# Nanobody against a Gemmatimonadota protein-tyrosine-phosphatase: design review

The target was a protein-tyrosine-phosphatase from Gemmatimonadota, a member of the enzymes that remove phosphate from tyrosine; the sequence used may be one domain of it.

Target sequence: MSEGRRETPDLARVRNLLFVCTGNTCRSPMAEVLARAALAARLPDVAVESAGTFAAPGVPAAEDARAVTARHGLDLEDHRSRPLTPDMAARADLVLCMSESHRRSASELGAGGRAVLLSHYLPEGDPLRDRSIVDPVGGGPEAYRDAFEVLERAVDDLAARLIQARAGRPGRRDED

The binder was a nanobody of 112 residues, numbered sequentially along the chain.

Starting design: EVQLVESGGGLVQAGGSLRLSCVASGIILAESLNAWYRQPPGNERDWVATIFGSVTEYADSVKGRFTVSRDNAKNTLYLQMNSLEPEDTATYYCWDSLAQIWGQGTLVTVSS

Modelled complex:
């Protein structure tokens, strides 16, 4: 008997990713730069953005988020936070949420079933799969390192699935 | 109607202090992320400070001098500005994330 939930969105058609957390200064900016880097060589046509459910516009990424990201050869210095809007939710093909509350908010703003937990893309058997990604705010550099590593694993798996889905549909972009 | 109204701006000498207020109607500030911004003459609006729950964050240029706070009973956001410098001259705005709106602004002029 098939599962009682709907199938995930057709990954071969994904062209716009939106990562969502609360303030858009910690988890979602880190996920954004990780995804942009992971997809750059194989799927450069995929747009990657991030936003926050309770964000002030124009705020830089948190110092510890910038620090851990730089240690891994990526750059968050130009990130500026953005409030999540209905237009963003509507444009994204997949909305990748750090927690269940983020997923619900994005779904209600118009993403519907396209809003999913990012941790769903952790490998089967990973104990953090389908759980909220812990908010590192207030936890110091170690908490940011731990969050970054979870984000990296989930984003790497997501990127692999996107690449595989595109390869399973020969490159007829006008059919997307 | 949802509104944010800033007040408390004015002319102050360098080294002085001011407290800005932002009174909200039609929304409950305690349930939201709130922020202060400033727009210096001829420049873009820059982020100053954020409060969400018990967490506060500040732009580097104001750390140690400015304090953001909220009085939930009065539904009012505050910005306490100490050790003011001429570079702090700007129109100050408040922002509410739940309603995604700006206030009208209050002018602060810091004379040398």
């Amino acid at each position: 008997m098939s599962e009682g939930r709907r199938e995930t969105p057709d990954l071969a058609r994904v062209r716009n990713l939106l990562f969502v957390c609360t303030g858009n200064t910690c988890r979602s900016p880190m996920a954004e730069v990780l995804a942009r880097a992971a997809l750059a060589a194989r799927l450069p046509d995929v747009a990657v953005e991030s936003a926050g459910t309770f964000a002030a516009p124009g705020v830089p990424a948190a110092e510890d988020a910038r620090a851990v990201t730089a240690r891994h050869g990526l750059d968050l210095e130009d990130h500026r936070s953005r409030p999540l809007t209905p237009d963003m939710a509507a444009r994204a093909d997949l909305v990748l949420c750090m927690s269940e509350s983020h997923r619900r908010s994005a779904s209600e703003l118009g993403a519907g079933g396209r809003a999913v937990l990012l941790s769903h893309y952790l490998p089967e058997g990973d104990p953090l799969r389908d759980r909220s990604i812990v908010d590192p705010v207030g936890g110091g550099p170690e908490a940011y390192r731990d969050a970054f590593e979870v984000l990296e694993r989930a984003v790497d798996d997501l990127a692999a699935r996107l690449i595989q889905a595109r390869a399973g549909r020969p490159g007829r972009r006008d059919e997307d | 109607e949802v509104q944010l109204v800033e007040s408390g701006g004015g002319l102050v000498q360098a080294g002085g202090s001011l407290r800005l207020s932002c009174v909200a109607s039609g929304i409950i500030l305690a349930e939201s992320l709130n922020a202060w911004y400033r727009q210096p003459p001829g420049n873009e609006r820059d982020w100053v400070a954020t409060i969400f729950g018990s967490v506060t964050e500040y732009a580097d240029s104001v750390k140690g001098r400015f304090t953001v706070s909220r009085d939930n009973a009065k539904n009012t956001l505050y910005l306490q500005m100490n050790s003011l410098e001429p570079e702090d001259t700007a129109t100050y705005y408040c922002w509410d994330s739940l309603a995604q709106i700006w206030g009208q602004g209050t002018l602060v002029t810091v004379s040398s």

Every structure and every gain or loss in binding described here was computed, not measured in a laboratory.

The starting design sat on a surface made of target loops. At its center was a mostly nonpolar stretch from F54 to P60, flanked by T22, G23 and T25 on one side, P83 and L84 on another, and D135 to G138 on a third. In the binder's CDR1, L33 lay against the target's F54 and A56. In CDR2, F52 touched T22 and F54. In CDR3, W95 covered A56, P57 and P83, S97 and L98 both met F54, and the side chain of Q100 hydrogen-bonded to the backbone of L84. Three framework residues helped: Y37 contacted P57 and hydrogen-bonded to its backbone, W47 covered V59 and P60, and W102 also lay on P57.

Each trial changed the working design, meaning the best one so far, and was compared with it.

## Trial 1: L33Y

The swap L33Y was predicted to be harmful, so the working design stayed as it was. L33, in CDR1, had rested against the target's F54 and A56. The model could not place Y33 with confidence, so the contacts do not explain the fall. One inference is that the larger ring, with its polar hydroxyl, was harder to accommodate than leucine.

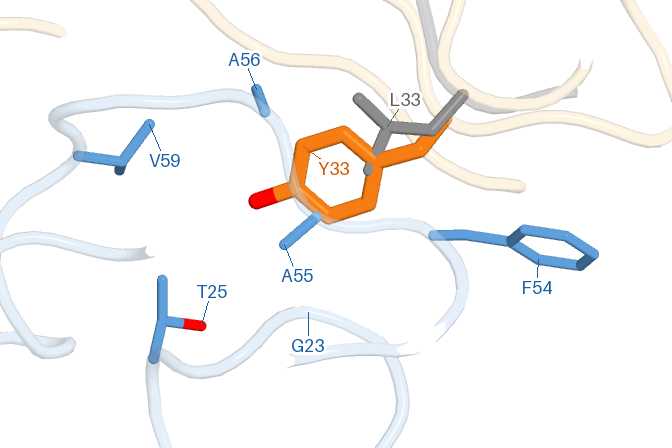
L33Y in close-up, with the old side chain gray, the new one orange, and the target's G23, T25, F54, A55, A56 and V59 blue. These views use one predicted model apiece and draw its polar contacts as dashes; the text goes by what most predictions agree on, which may be fewer bonds.

## Trial 2: L33N + S97A

With L33N and S97A made together, predicted affinity was about unchanged, and the pair was not carried forward. N33 replaced leucine's nonpolar contacts with a side-chain hydrogen bond to the backbone of the target's F54, while A97 in CDR3 still met F54. Elsewhere, W95 let go of P83 and Q100 lost its bond to the backbone of L84. The new bond may have offset those losses, but the two swaps cannot be separated.

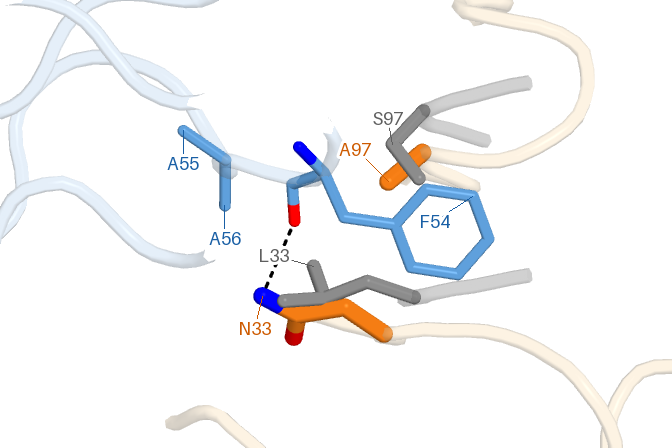
L33N and S97A in close-up, with the target's F54, A55 and A56.

## Trial 3: S97G

S97G on its own was predicted to be helpful and entered the working design. Serine had sat against the target's F54; glycine, with no side chain, only grazed it. W95's contact with P83 and Q100's bond to L84 were absent here too, so the contacts do not account for the gain. Perhaps the smallest residue simply suited the limited room beside F54.

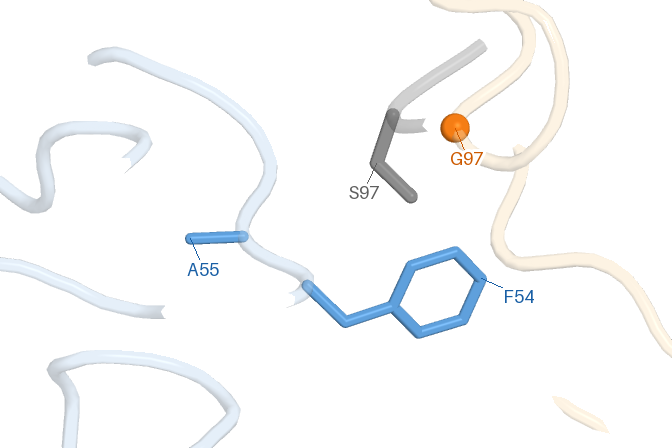
S97G in close-up, with the target's F54 and A55.

## Trial 4: W95Y

Predicted affinity fell with W95Y, and W95 was kept. Tyrosine held the CDR3 tryptophan's contacts with the target's A56 and P57, and its side chain added a hydrogen bond to the backbone of A55. F52 also regained T22. Against that, L33 lost its contacts with F54 and A55. The likely reason is that this lost nonpolar contact outweighed the new bond.

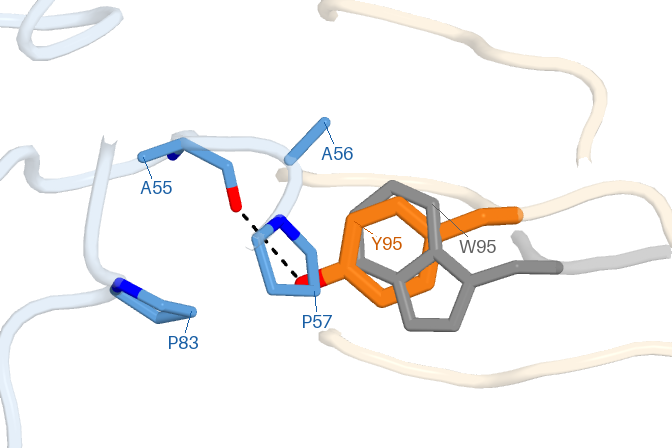
W95Y in close-up, with the target's A55, A56, P57 and P83.

## Trial 5: L33Q

L33Q was predicted to be harmful and was not kept. Leucine had covered the target's F54, A55 and A56. Glutamine stayed against F54 and its side chain hydrogen-bonded to the backbone of A56, while F52 gained T22 and W95 gained A55. Despite those additions the design lost ground, perhaps because, in this setting, a polar side chain was a poor exchange for leucine on a nonpolar patch.

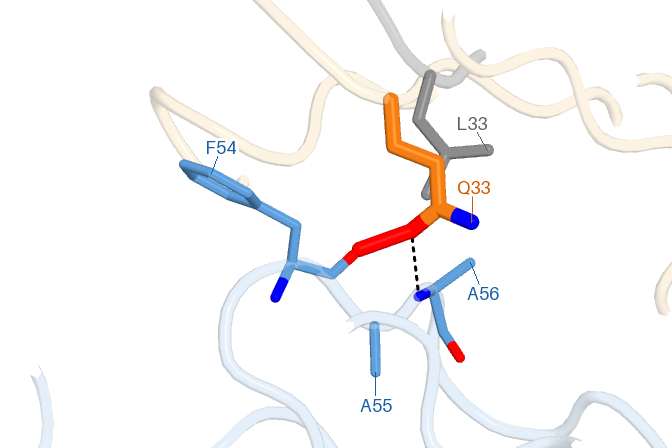
L33Q in close-up, with the target's F54, A55 and A56.

## Trial 6: F52R

With F52R, predicted affinity increased, and R52 joined the working design. The CDR2 phenylalanine had only brushed the target's F54, whereas arginine lay firmly against it. A plausible reason is that arginine's long chain can cover a nonpolar surface while its charge remains exposed to water or to acidic groups nearby.

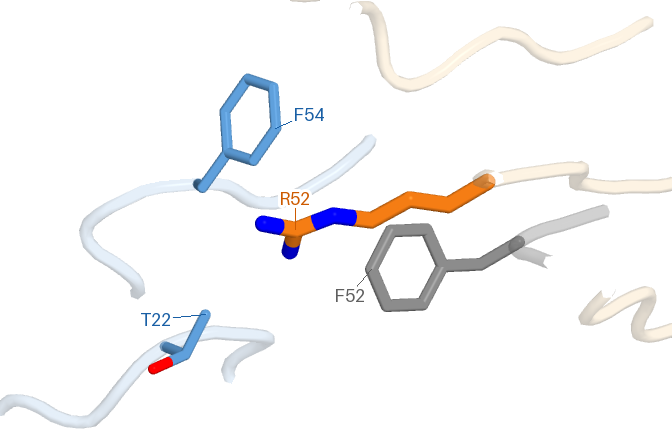
F52R in close-up, with the target's T22 and F54.

## Trial 7: S32T + T50V + W95Y

S32T, T50V and W95Y together were predicted to be harmful, and none was adopted. T32 in CDR1 grazed the target's F54 just as serine had. In CDR2, V50 settled against V59, which threonine had only skimmed. Y95 kept A56 and P57 and bonded to the backbone of A55. R52 gained T22 and a salt bridge with D135, and Y37 gained A56, but L33 lost A55. W95Y had also been unfavorable alone, so it may have weighed on the trio, though this trial cannot prove it.

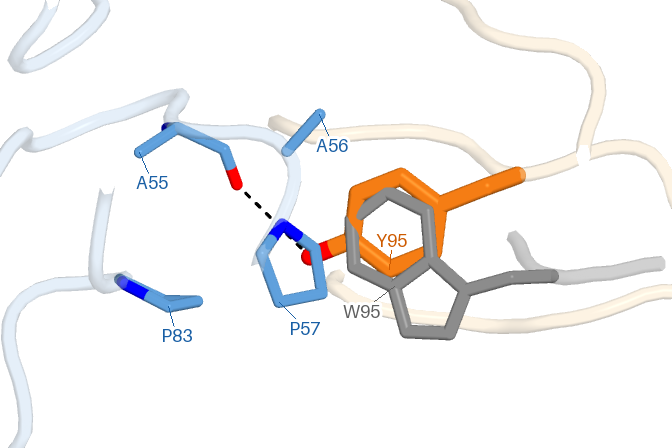
W95Y, from the triple swap, in close-up with the target's A55, A56, P57 and P83.

## Trial 8: T50S + W95Y + G97P

The combination T50S, W95Y and G97P brought a large fall in predicted affinity, and the working design stood. The whole binder shifted on the target. S50 had no steady contact, Y95 kept A56 and P57, and P97 pressed on A55 and A56. R52 reached D135 and V137, but L33 lost F54, A55 and A56, and the binder's E57 came near the target's E63, where like charges should repel. The lost nonpolar cover from L33 probably mattered; which swap caused the shift is unresolved.

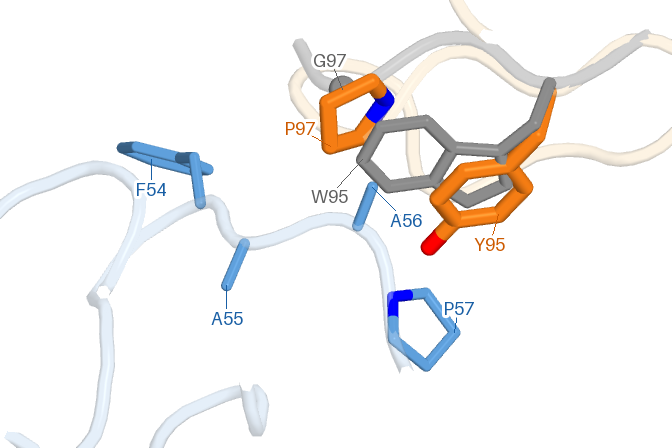
W95Y and G97P in close-up, the old binder laid onto the new pose, with the target's F54, A55, A56 and P57.

## Trial 9: L33Q + W95Y

L33Q and W95Y, made together, were predicted to be harmful, so both original residues remained. Q33 only skimmed the target's G23, F54, A55 and A56, where leucine had made firm contact with the last three. Y95 retained A56 and P57. R52 gained T22 and the salt bridge with D135, and Y37 gained A56. In this version of the design, those gains apparently did not repay the weaker nonpolar contact at position 33.

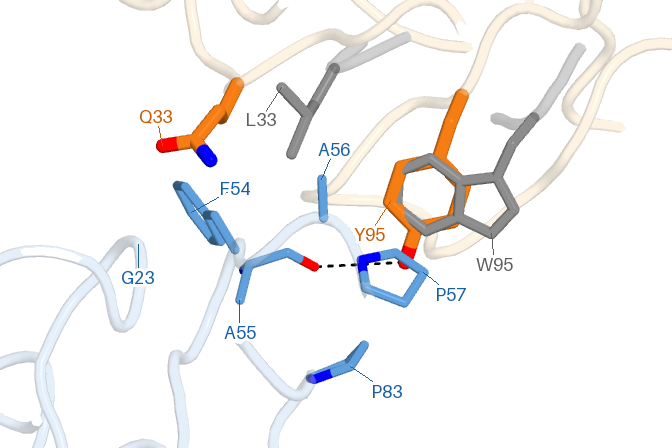
W95Y and L33Q in close-up, with the target's G23, F54, A55, A56, P57 and P83.

## Trial 10: L33Q + L98A

For L33Q with L98A, predicted affinity dropped by a large margin, and neither was kept. Q33 made only light contact with the target's T22, G23, F54 and A56. In CDR3, A98 still touched F54, as leucine had. Y37 gained A56, R52 paired with D135, and V55 reached V137. The likely cost was nonpolar surface, since one leucine became polar and the other was cut short.

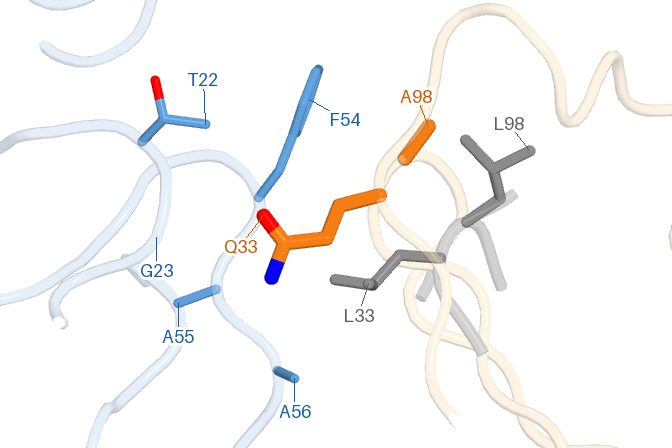
L33Q and L98A in close-up, with the target's T22, G23, F54, A55 and A56.

## Trial 11: L98A

L98A alone was predicted to be harmful, and L98 stayed. Leucine had rested against the target's F54, while the much shorter alanine scarcely reached it. Less nonpolar contact with that aromatic ring is the simplest explanation.

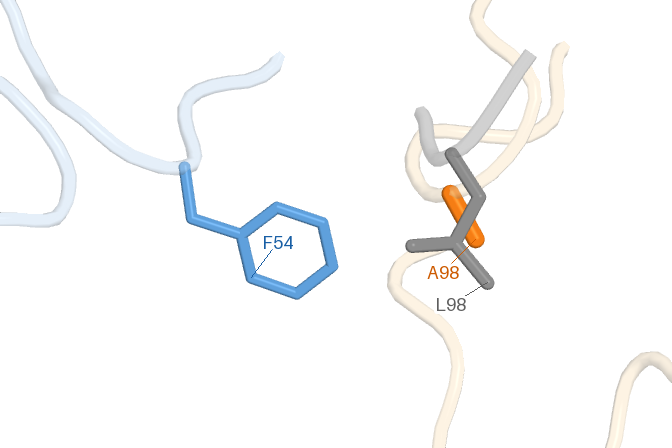
L98A in close-up, with the target's F54.

## Trial 12: T50V + E57W + L98A

T50V, E57W and L98A were predicted to be helpful as a set, and all three entered the working design. V50 lay against the target's V59. W57 lightly touched T25 and V59, where E57 had made no steady contact, and A98 kept F54. Y37 gained A56 and R52 gained T22, although R52 also came near the like-charged R27, and L33 lost A55. Since L98A had been unfavorable alone, the added nonpolar surface in CDR2 may have helped, but V50 and W57 were not tested apart.

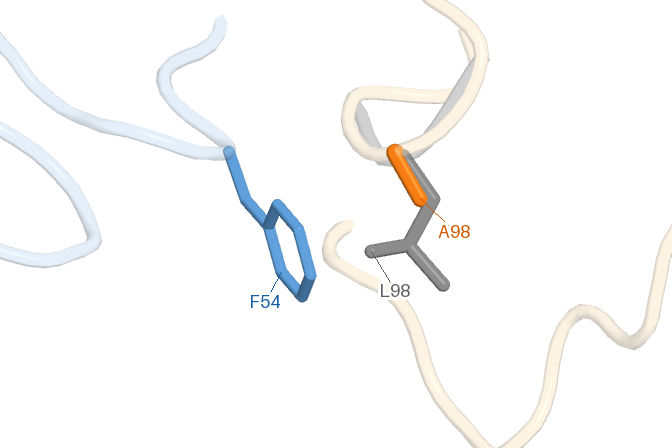
L98A, from the triple swap, in close-up with the old binder laid onto the new pose and the target's F54.

## Trial 13: G97I

G97I was followed by a large decrease in predicted affinity, and G97 was retained. Isoleucine made more contact than glycine, lying against the target's F54 and A55. L33 regained A55 and R52 turned to F54. But Y37 lost A56, and R52 lost its salt bridge with D135 as it moved away from R27. The bulkier side chain may have gained local contact at the expense of that charge pairing.

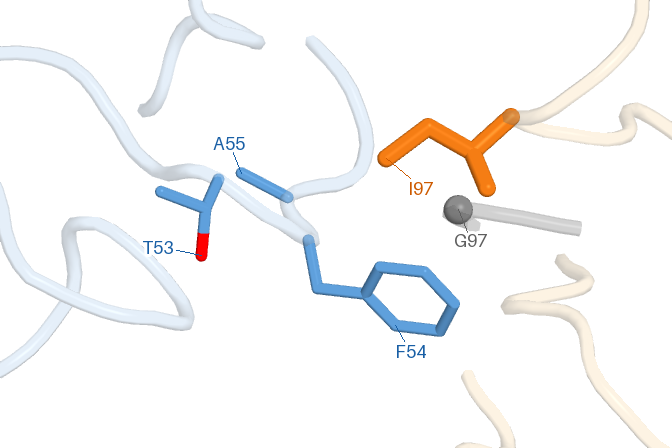
G97I in close-up, with the target's T53, F54 and A55.

## Trial 14: L33Q + W95Y

L33Q and W95Y, paired again but now alongside V50, W57 and A98, were predicted to be helpful and joined the working design. Q33 grazed the target's G23, F54, A55 and A56, where L33 had sat firmly on F54. Y95 kept A56 and P57 but gave up W95's contact with P83 and hydrogen bond to the backbone of A55. Contacts were lost on balance, so they do not explain the gain. The same pair had failed in Trial 9, which suggests that its value depends on the surrounding residues.

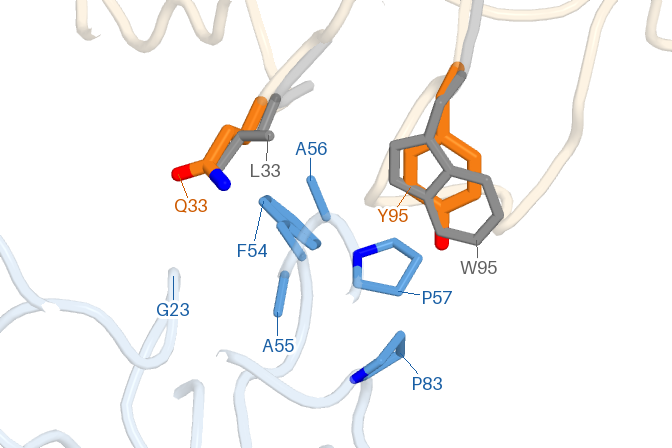
W95Y and L33Q in close-up, with the target's G23, F54, A55, A56, P57 and P83.

## Trial 15: R52D + W57Y + Y95F

R52D, W57Y and Y95F together were predicted to be very harmful, and the working design was unchanged. R52 had touched the target's T22 and V137 and paired with D135; D52 had no steady contact. Y57 only skimmed V137, which W57 had covered, while F95 kept A56 and P57. Q33 bonded to the backbone of A56, and Q100 traded its bond at L84 for one at A55 and touched P83. Replacing a positive charge with a negative one near D135 is a likely cause, though the swaps were not separated.

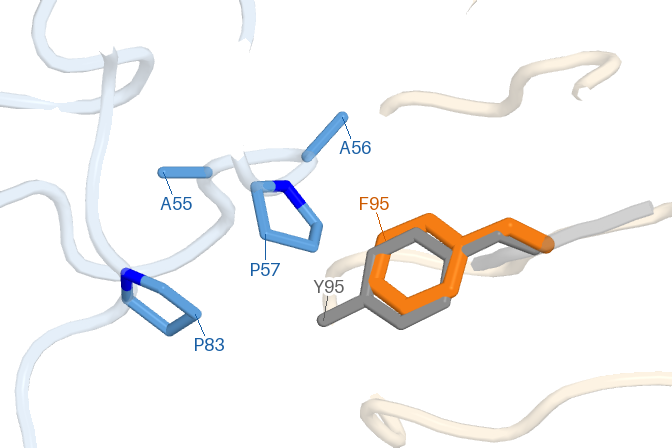
Y95F, from the triple swap, in close-up with the target's A55, A56, P57 and P83.

## Trial 16: E31R

E31R left predicted affinity about level, and E31 was kept. Both side chains, in CDR1, made only slight contact with the target's F54. Even a full reversal of charge seems to matter little where the side chain hardly engages the target.

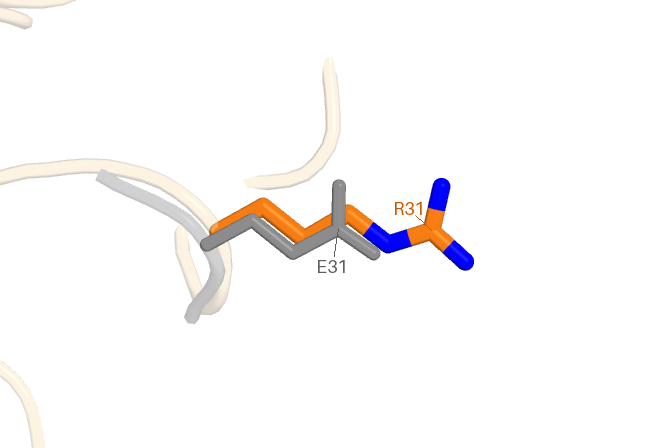
E31R in close-up, with no target residue near enough to be drawn.

## The final design

The best design was the one reached in Trial 14. It carried L33Q, T50V, F52R, E57W, W95Y, S97G and L98A, and its predicted affinity was far above that of the starting design.

Final design: EVQLVESGGGLVQAGGSLRLSCVASGIILAESQNAWYRQPPGNERDWVAVIRGSVTWYADSVKGRFTVSRDNAKNTLYLQMNSLEPEDTATYYCYDGAAQIWGQGTLVTVSS

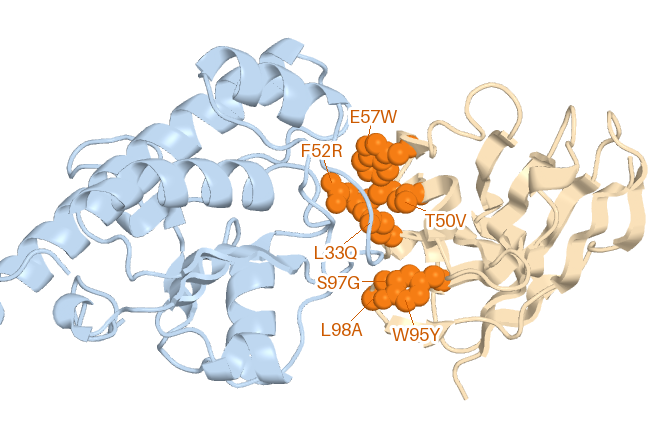
The whole final complex, with the target pale blue, the binder pale orange, and the side chains that differ from the start shown as orange spheres.

## What this target wants from a binder

The predictions favor a mostly nonpolar, partly aromatic face over the target's F54 to P60 stretch. Framework residues Y37, W47 and W102 supplied much of it throughout and were never varied, so their importance is inferred from contacts alone. At position 95, an aromatic ring over A56 and P57 appears to be needed: tryptophan suited the earlier designs, and tyrosine was favored only with Q33 in the later one.

Position 52 favors a long, positive side chain that can reach T22, V137 and D135. A negative charge there is best avoided, with the caution that R52D was tested only in company. Valine at 50, against V59, and tryptophan at 57, near V137, look useful, but they came in together.

Position 97 favors glycine. Alanine, tested with L33N, brought no gain, while isoleucine, and proline in a combination, went with large losses. Extra contact there is no guide to a better design.

Positions 33 and 98 depend on context. Leucine was favored at both in the earlier designs, yet glutamine and alanine were accepted once neighboring residues had changed. Swaps that fail at these positions are therefore worth retesting after the surroundings change, and tyrosine at 33 has only an unfavorable result in the original setting. Position 31 offers little leverage.